Target, a C39 family peptidase from Bacillaceae: MAKEIKRDPTPFKKVNGKIFFGNPYDGFVGDMYSLKTPGYGVYHGPLAELAKKYIPNRVTDMTGSEFNDILYPVSEGRPVLVIHNSWFKELPDSQFQTWHTPTGKVKITMREHAVLITGYDEKYVYFNDPLANLKNRKVDNKDFIEGWVQMGSQAISYVNS

Starting nanobody (VHH): EVKLVESGGGLVQPGGSLRLSCAASGSLSSMNSVGWYRQTPGKQRDLVADITSRGNTNYGDSVKGRFTISRDNTKNTVYLQMNSLKPEDTAVYYCYGRLSLLIDYWGQGTQVTVSS

Predicted structure:
Amino acid sequence: MAKEIKRDPTPFKKVNGKIFFGNPYDGFVGDMYSLKTPGYGVYHGPLAELAKKYIPNRVTDMTGSEFNDILYPVSEGRPVLVIHNSWFKELPDSQFQTWHTPTGKVKITMREHAVLITGYDEKYVYFNDPLANLKNRKVDNKDFIEGWVQMGSQAISYVNS
Amino acid sequence: EVKLVESGGGLVQPGGSLRLSCAASGSLSSMNSVGWYRQTPGKQRDLVADITSRGNTNYGDSVKGRFTISRDNTKNTVYLQMNSLKPEDTAVYYCYGRLSLLIDYWGQGTQVTVSS
């Protein structure tokens, strides 16, 4: 699955303090497996395209929704994948870099993290972190929402029933 | 494949200091972020401190001002300097690295015990 993900092959370049690299909205940026060159990651679009190859007609890209709208699938027992940061809250602007890409400027944190929302209540959002192999995490719901919005409100839902 | 190996844990009195080390078998500078989680008795692992490939550091609220994360790229090692230790800092500390969105690495953990 990982080897089939769409790639943005734009090489890393730094000129006069400006960073030129790929756009994670367009494809996986950087070298996925090399320890000698940085791999960054990929955002909602290429992930949804890849997921549709494996589970066609079961994937909905909900990026740009209000947070309450992505809770609807969760309330039906359908987990939602979101792009977040590893601290699960809004980070100061100083923790982001502007990358100049062939398709526009993007604000990037090296703390990108993907998690699977499994539940929520008045105080917390509950999620699994499959890459870190951590289950049943919970974080303050306001913090989670603010960080999620900062990361571009990226969400992918899919049917598991 | 990357292996992360922690060292430097042990028993220390309240107010004391420890320095944890995490040695990597590969280049740490290629990872999006590296850092330290801890797991206290009866709780899940929590992120304590991290440092990105661009050098940005961040800390959990309970350790800000007391803990300092740093790295030495020539030794492929990340450090956590822990000062003014409290009994609440007692935990197993795990080194963690993120190579990319799809690839994470964990160390085996090192015990830190803060007790008189």

The site consisted mostly of target loops. The nanobody's CDR1 lay against target Leu35, Gly39 and Tyr40, and CDR2 against Trp87, Met110 and Arg111. CDR3 reached from target Phe28, Met32 and Tyr33 across Val42 and His113 to Leu131. Numbering is sequential along each chain and follows no antibody scheme. All structures and binding changes here were computed, not measured. Each trial mutated the parent, meaning the best nanobody so far.

## Trial 1: Ser30Glu, Arg98Asn

Ser30 in CDR1 hydrogen-bonded to the backbone of target Leu35, and Arg98 in CDR3 to target Glu112 and His113. Predicted affinity was essentially unchanged, so the parent stayed. Glu30 lay along target Leu35 to Thr37, while Asn98 made no lasting contact, suggesting that the arginine's bonds were dispensable or their loss was offset.

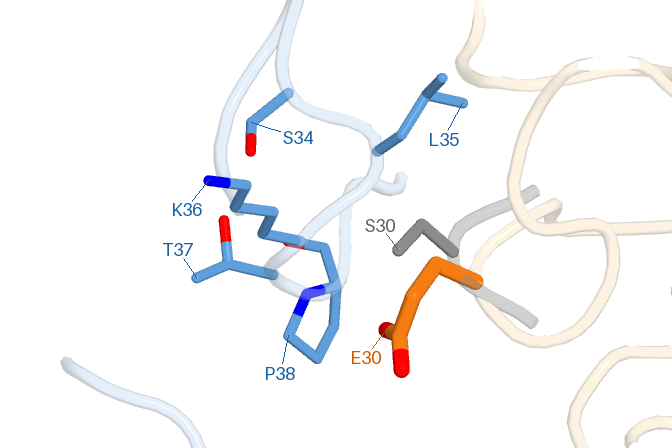
Ser30Glu is shown near target Leu35, Lys36 and Thr37, with the old side chain gray, the new one orange and the target blue. The close-ups each come from a single predicted structure, whose polar contacts are dashed; the text follows the consensus of the predictions, so the two can differ.

## Trial 2: Ser30Arg, Arg98Lys

The same two residues, facing target Leu35 and His113 respectively, were replaced with basic ones. Predicted affinity was higher, and both mutations were carried forward. Arg30 rested on Leu35 without the serine's hydrogen bond, and Lys98 kept the bond to His113 but not Glu112. These contacts did not explain the gain.

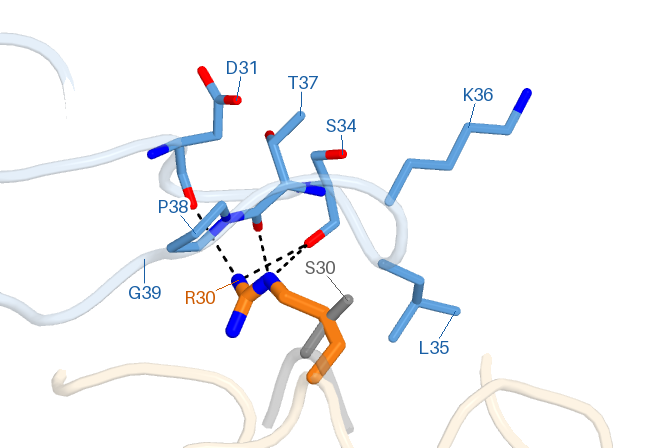
Ser30Arg is shown beside the target loop from Ser34 to Gly39.

## Trial 3: Asn32Tyr, Tyr59Ser

Asn32 in CDR1 bonded to the backbone of target Tyr40 and touched Met110, while Tyr59 in CDR2 grazed target Trp87. The variant had far lower predicted affinity and was dropped. Tyr32 added contact with target Gly39, but binder Arg54 and Thr57 lost their bonds to target Gln97 and Gln95. Extra bulk at 32 or the missing ring at 59 may have unsettled the fit.

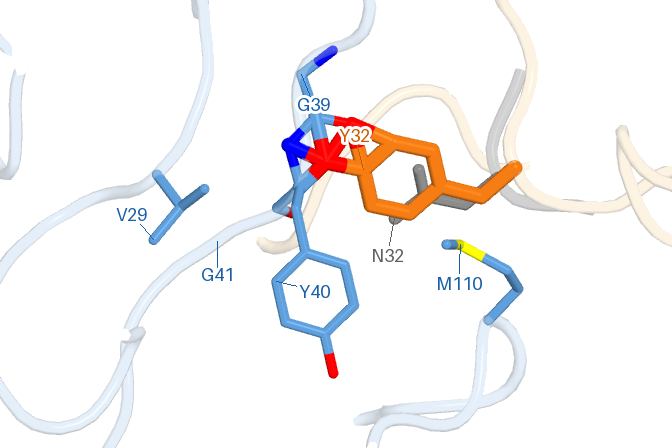
Asn32Tyr is shown with target Gly39, Tyr40 and Met110.

## Trial 4: Gly26Trp, Asn58Asp

Gly26 in CDR1 hardly reached target Leu35, and Asn58 in CDR2 lay against target Trp87. Predicted affinity came out much lower, leaving the parent in place. Trp26 met Leu35 and Asp58 formed a salt bridge with target Lys89, but binder Asp46 lost its bridge to target Arg137. Losing glycine's flexibility, or placing a charge against Trp87, could have outweighed the new contacts.

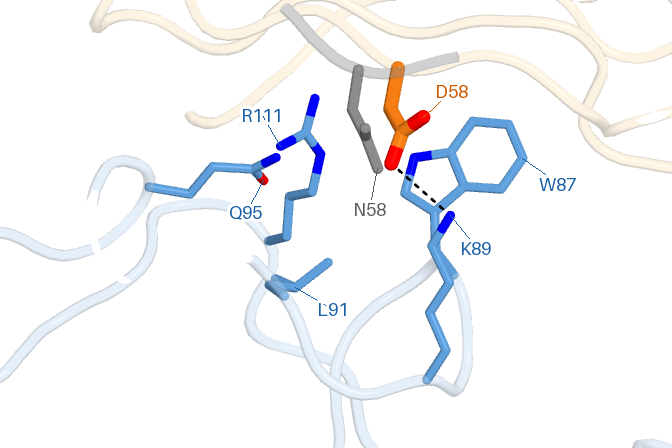
Asn58Asp is shown with target Trp87, Lys89 and Arg111.

## Trial 5: Leu101Met, Ile103Val

In CDR3, Leu101 sat against target Val42, Glu112 and His113, its backbone paired with that of Tyr40. Ile103 touched target Tyr33. With higher predicted affinity, this variant became the parent. Met101 kept the backbone bond and traded contact with His113 for target Gly41, while Val103 stayed on Tyr33. Flexible methionine may have fitted better, although the two mutations were not tested apart.

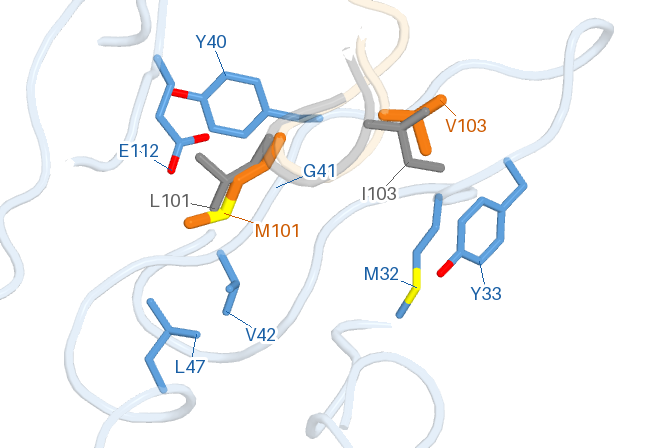
Leu101Met and Ile103Val are shown with target Tyr33, Tyr40, Gly41 and Val42.

## Trial 6: Thr52Tyr, Lys98Met

Thr52 in CDR2 nestled against target Met110 and Arg111, and Lys98 bonded to target His113. Predicted affinity was far lower, and neither mutation was kept. No reliable binding arrangement emerged. Tyrosine may have been too large for the threonine's space, though Met98 could also have contributed.

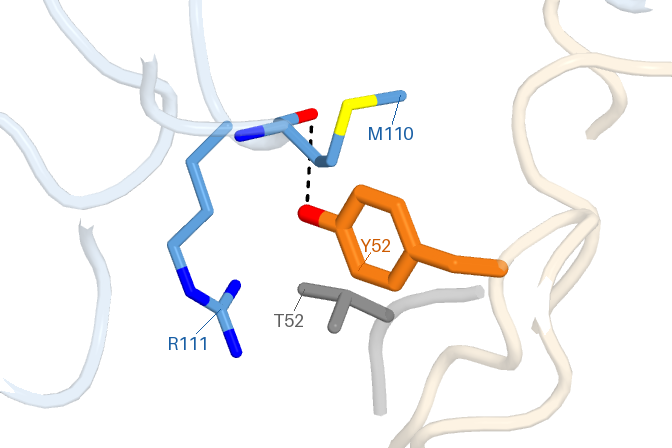
Thr52Tyr is shown with target Met110 and Arg111.

## Trial 7: Leu102Ile, Asp104Glu

In CDR3, Leu102 touched target Ala2, Phe28 and Met32, while Asp104 only brushed target His113, Leu131 and Ala132. Predicted affinity hardly moved, and the parent was retained. Ile102 exchanged Ala2 for target Tyr33, and Glu104 reached Leu131. Both mutations preserved the side chain's chemistry, probably explaining the tolerance.

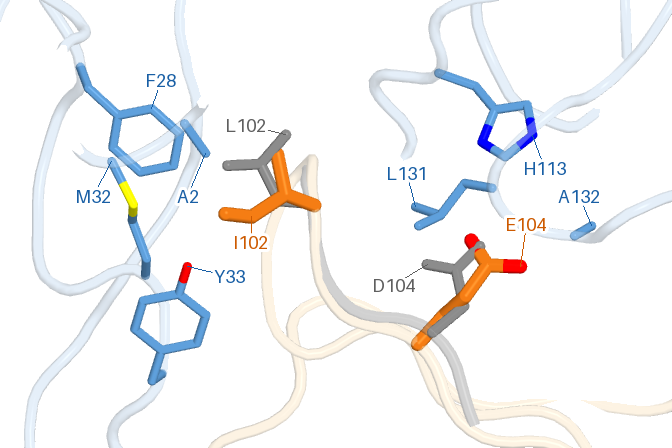
Leu102Ile and Asp104Glu are shown with target Phe28, Met32, Tyr33 and Leu131.

## Trial 8: Ser27Glu, Ser33Asn, Tyr96Asp, Ser100Thr

Ser27 and Ser33 in CDR1 skimmed target Leu35 and Met110, respectively. In CDR3, Tyr96 grazed target His113 and Ala132, and Ser100 bonded to the backbone of target Met32. The variant roughly matched the parent in predicted affinity and was set aside. Thr100 retained the bond and added contact with target Gly39, while the others engaged little or not at all. Threonine's hydroxyl presumably stood in for serine's.

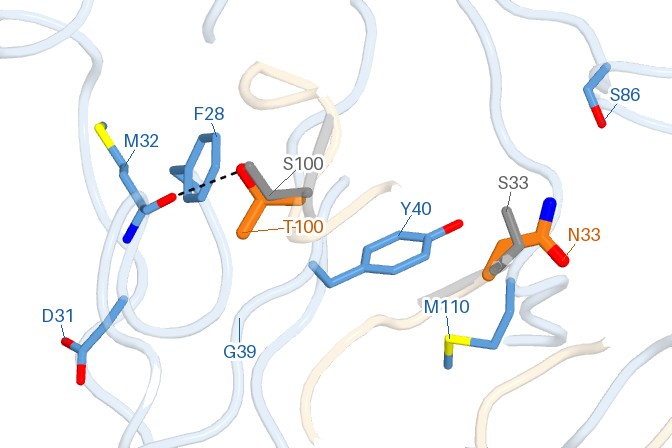
Ser100Thr and Ser33Asn are shown with target Met32, Gly39 and Met110.

## Trial 9: Ser27Ile, Thr52Val

Ser27 lay at the fringe near target Leu35, and Thr52 against target Met110 and Arg111. Predicted affinity stayed level, so the parent remained. Ile27 was still peripheral, and Val52 kept both contacts. Valine resembles threonine in shape, so size seemed to matter more at 52 than the hydroxyl.

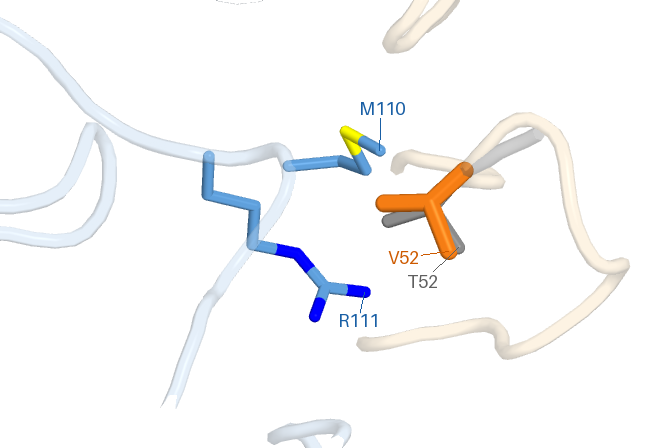
Thr52Val is shown with target Met110 and Arg111.

## Trial 10: Thr52Tyr, Asn56Leu

Thr52 touched target Met110 and Arg111. Nearby Asn56 touched target Gln95 and bonded through its backbone to Arg111. Much lower predicted affinity ruled the pair out, and the complex could not be modelled with confidence. Tyr52 had now accompanied two large losses with different partners, making crowding there the likeliest cause.

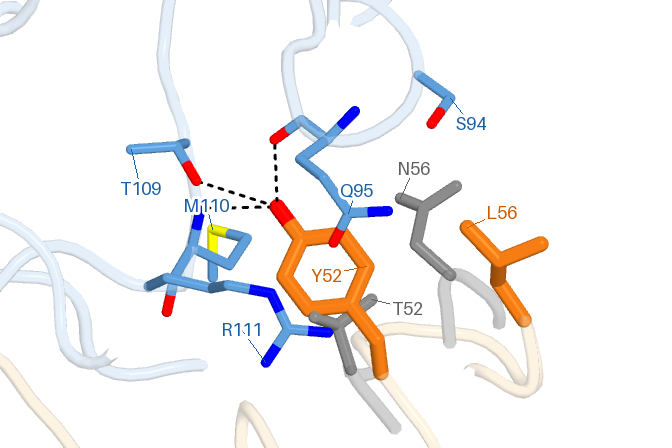
Thr52Tyr and Asn56Leu are shown with target Gln95, Met110 and Arg111.

## Trial 11: Arg30Ser, Lys98Phe, Met101Phe, Asp104Ser

Arg30 lay on target Leu35 and Pro38, Lys98 on His113, and Met101 on Gly41, Val42 and Glu112. Asp104 made only glancing contacts around target Leu131. Predicted affinity was about the same, and the parent stood. Phe98 spread onto target Leu131 and Ala132, and Phe101 onto target Phe28 and Ala114. Ser30 and Ser104 bonded to the target backbone, but binder Leu102 lost Phe28. There seemed to be room for both rings, though gains and losses may have cancelled.

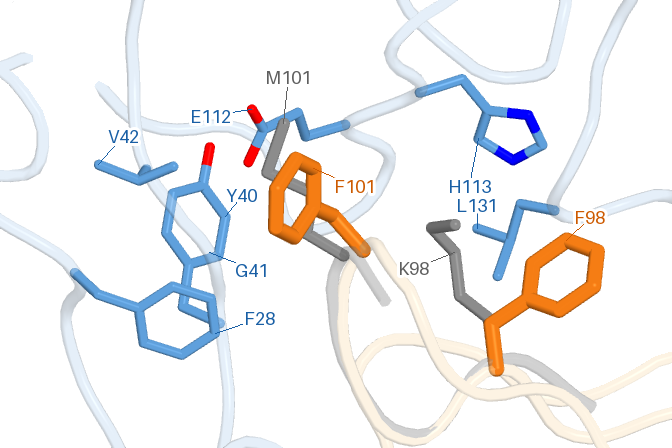
Met101Phe and Lys98Phe are shown with target Phe28, Val42, His113 and Leu131.

## Trial 12: Asn32Ile, Asp50Tyr, Lys98His, Leu102Val

Asp50 in CDR2 hydrogen-bonded to target Trp87 and formed a salt bridge with Arg111. Asn32 bonded to target Gly39, Lys98 bonded to target His113, and Leu102 touched target Ala2, Phe28 and Met32. Predicted affinity fell far below the parent's, and the variant was discarded. Its placement on the target was uncertain. Replacing the paired charge at 50 with a bulky ring was a plausible cause, but any of the four could have contributed.

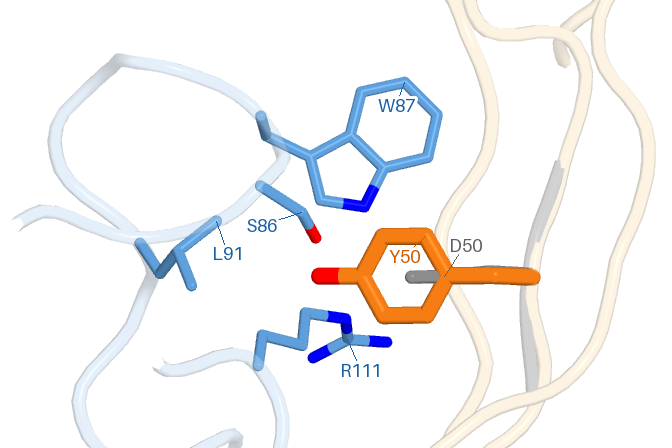
Asp50Tyr is shown near target Trp87 and Arg111, with the variant laid onto the parent's pose.

## Trial 13: Met31Leu, Ser33Ala, Tyr59Phe, Asp104Ser

Met31 in CDR1 had no consistent target contact. Ser33, Tyr59 and Asp104 lightly touched the target around Met110, Trp87 and Leu131, respectively. This combination gave higher predicted affinity, and all four mutations entered the parent. Ser104 settled against Leu131 and bonded to its backbone, while the other three stayed marginal. Binder Lys98 exchanged its bond to target His113 for one to the Met110 backbone, and binder Gln44 and Tyr96 gained contacts with target Arg137 and Ala132. Ser104 may have helped, but it had also appeared in trial 11 without a net gain.

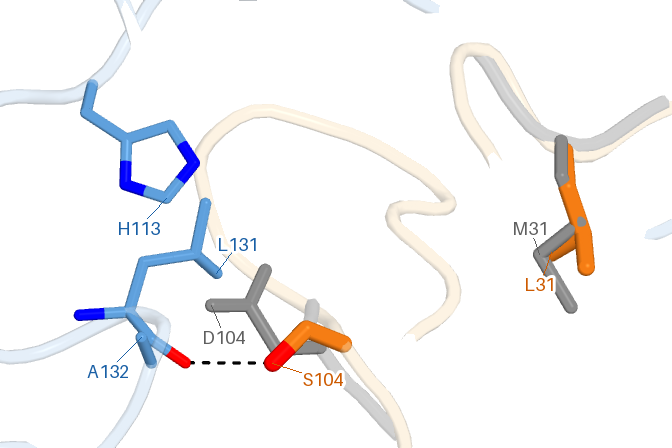
Asp104Ser and Met31Leu are shown with target His113, Leu131 and Ala132.

## Trial 14: Thr57His, Lys98Ser

Thr57 in CDR2 bonded through its backbone to target Gln95, and Lys98 bonded to the backbones of target Met110 and Glu112. There was no clear change in predicted affinity, so the parent was kept. His57 preserved the bond, which needs no particular side chain. Ser98 only brushed target Leu131, again suggesting that the bonds from 98 were not essential.

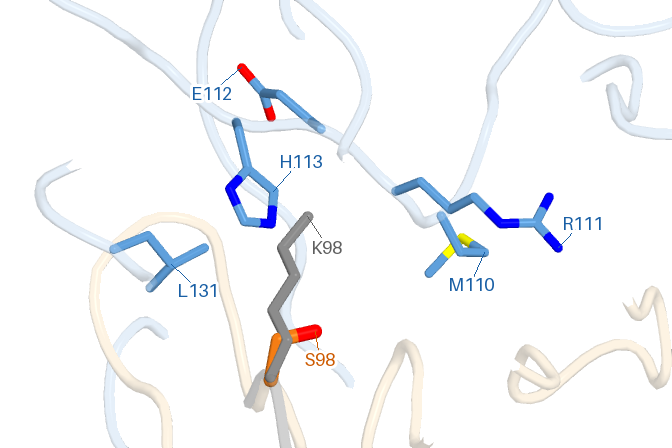
Lys98Ser is shown with target Met110, Glu112, His113 and Leu131.

## Trial 15: Ser27His, Asn32Ser, Asp50Thr, Ser100Tyr

Ser27 made no regular contact. Asn32 and Ser100 bonded to the backbones of target Gly39 and Met32, and Asp50 engaged target Trp87 and Arg111. Predicted affinity was far lower, and the mutations were dropped. No dependable model of the complex resulted. As in trial 12, both Asn32 and Asp50 had been replaced, which pointed to their polar contacts, though bulk at 100 might also have interfered.

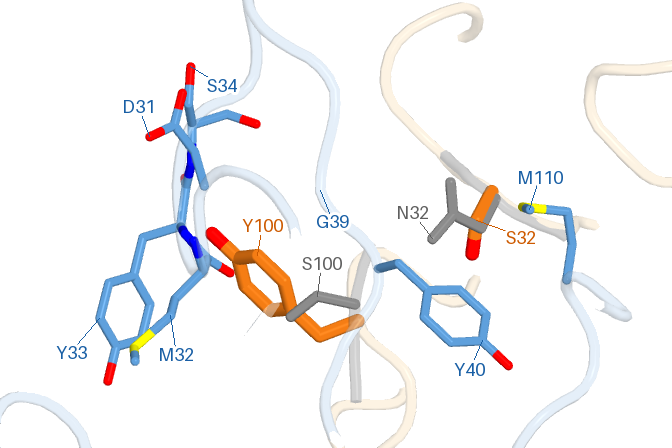
Ser100Tyr and Asn32Ser are shown near target Met32, Gly39 and Met110, with the variant laid onto the parent's pose.

## Trial 16: Arg30Ser, Lys98Arg, Met101Phe, Val103Ile

Arg30 stretched along target Leu35 to Pro38, and Lys98 bonded to target Met110 and Glu112. Met101 sat among target Gly41, Val42, Leu47 and Glu112, and Val103 on target Tyr33. The variant's predicted affinity was lower, so the parent held. Ser30 touched only Leu35, Arg98 bonded to target His113, and Phe101 added target Phe28, Ile83 and Ala114. Ile103 stayed on Tyr33, but binder Leu99 lost it. Thinner contact along that target loop may have outweighed the ring's additions.

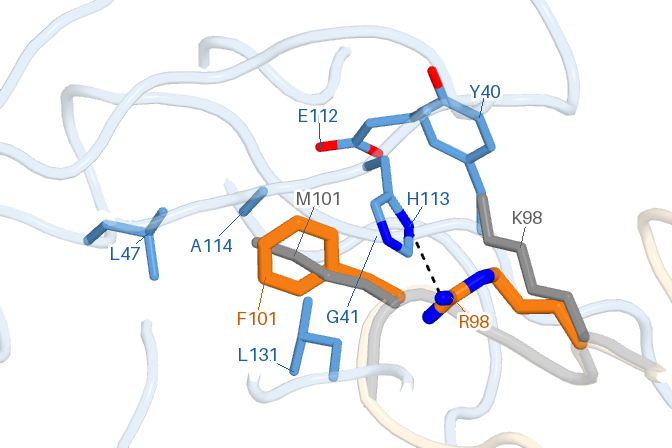
Met101Phe and Lys98Arg are shown with target Gly41, Leu47, Glu112 and His113.

## The resulting design

The best design came from trial 13: EVKLVESGGGLVQPGGSLRLSCAASGSLSRLNAVGWYRQTPGKQRDLVADITSRGNTNFGDSVKGRFTISRDNTKNTVYLQMNSLKPEDTAVYYCYGKLSMLVSYWGQGTQVTVSS

It carried Ser30Arg, Met31Leu, Ser33Ala, Tyr59Phe, Arg98Lys, Leu101Met, Ile103Val and Asp104Ser, and its predicted affinity was far higher than the starting nanobody's. Its confidently modelled interface also used the framework, including salt bridges from Asp46 and Asp61 to target Arg137 and Lys89.

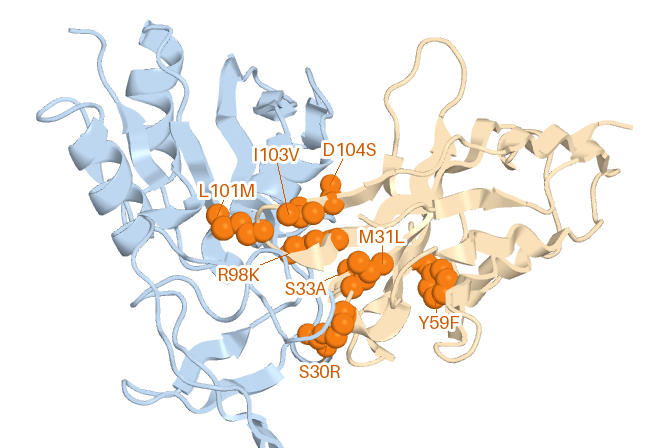
The whole complex is shown with the target pale blue, the binder pale orange and side chains that differ from the start as orange spheres.

Against this target, the predictions favored a hydrophobic CDR3. Binder Leu99, Leu102 and Val103 covered target Phe28, Met32, Tyr33 and Leu35, while Met101 lay against target Val42 with its backbone bonded to Tyr40. Small hydroxyl residues suited binder positions 100 and 104, where they could bond to the target backbone. Elsewhere, the predictions favored acidic Asp50 facing target Trp87 and Arg111, a compact threonine or valine at 52, and small, polar Asn32 near target Gly39. Arg30 and Lys98 helped as a pair, although 98 tolerated quite different side chains.

The predictions argued most clearly against tyrosine at 52. Replacing Asn32 or Asp50, or combining Gly26Trp with Asn58Asp, also accompanied large predicted losses, though no mutation was tested alone. Extra contact was not enough in itself: phenylalanine at 101 touched more of the target, yet neither variant carrying it had higher predicted affinity.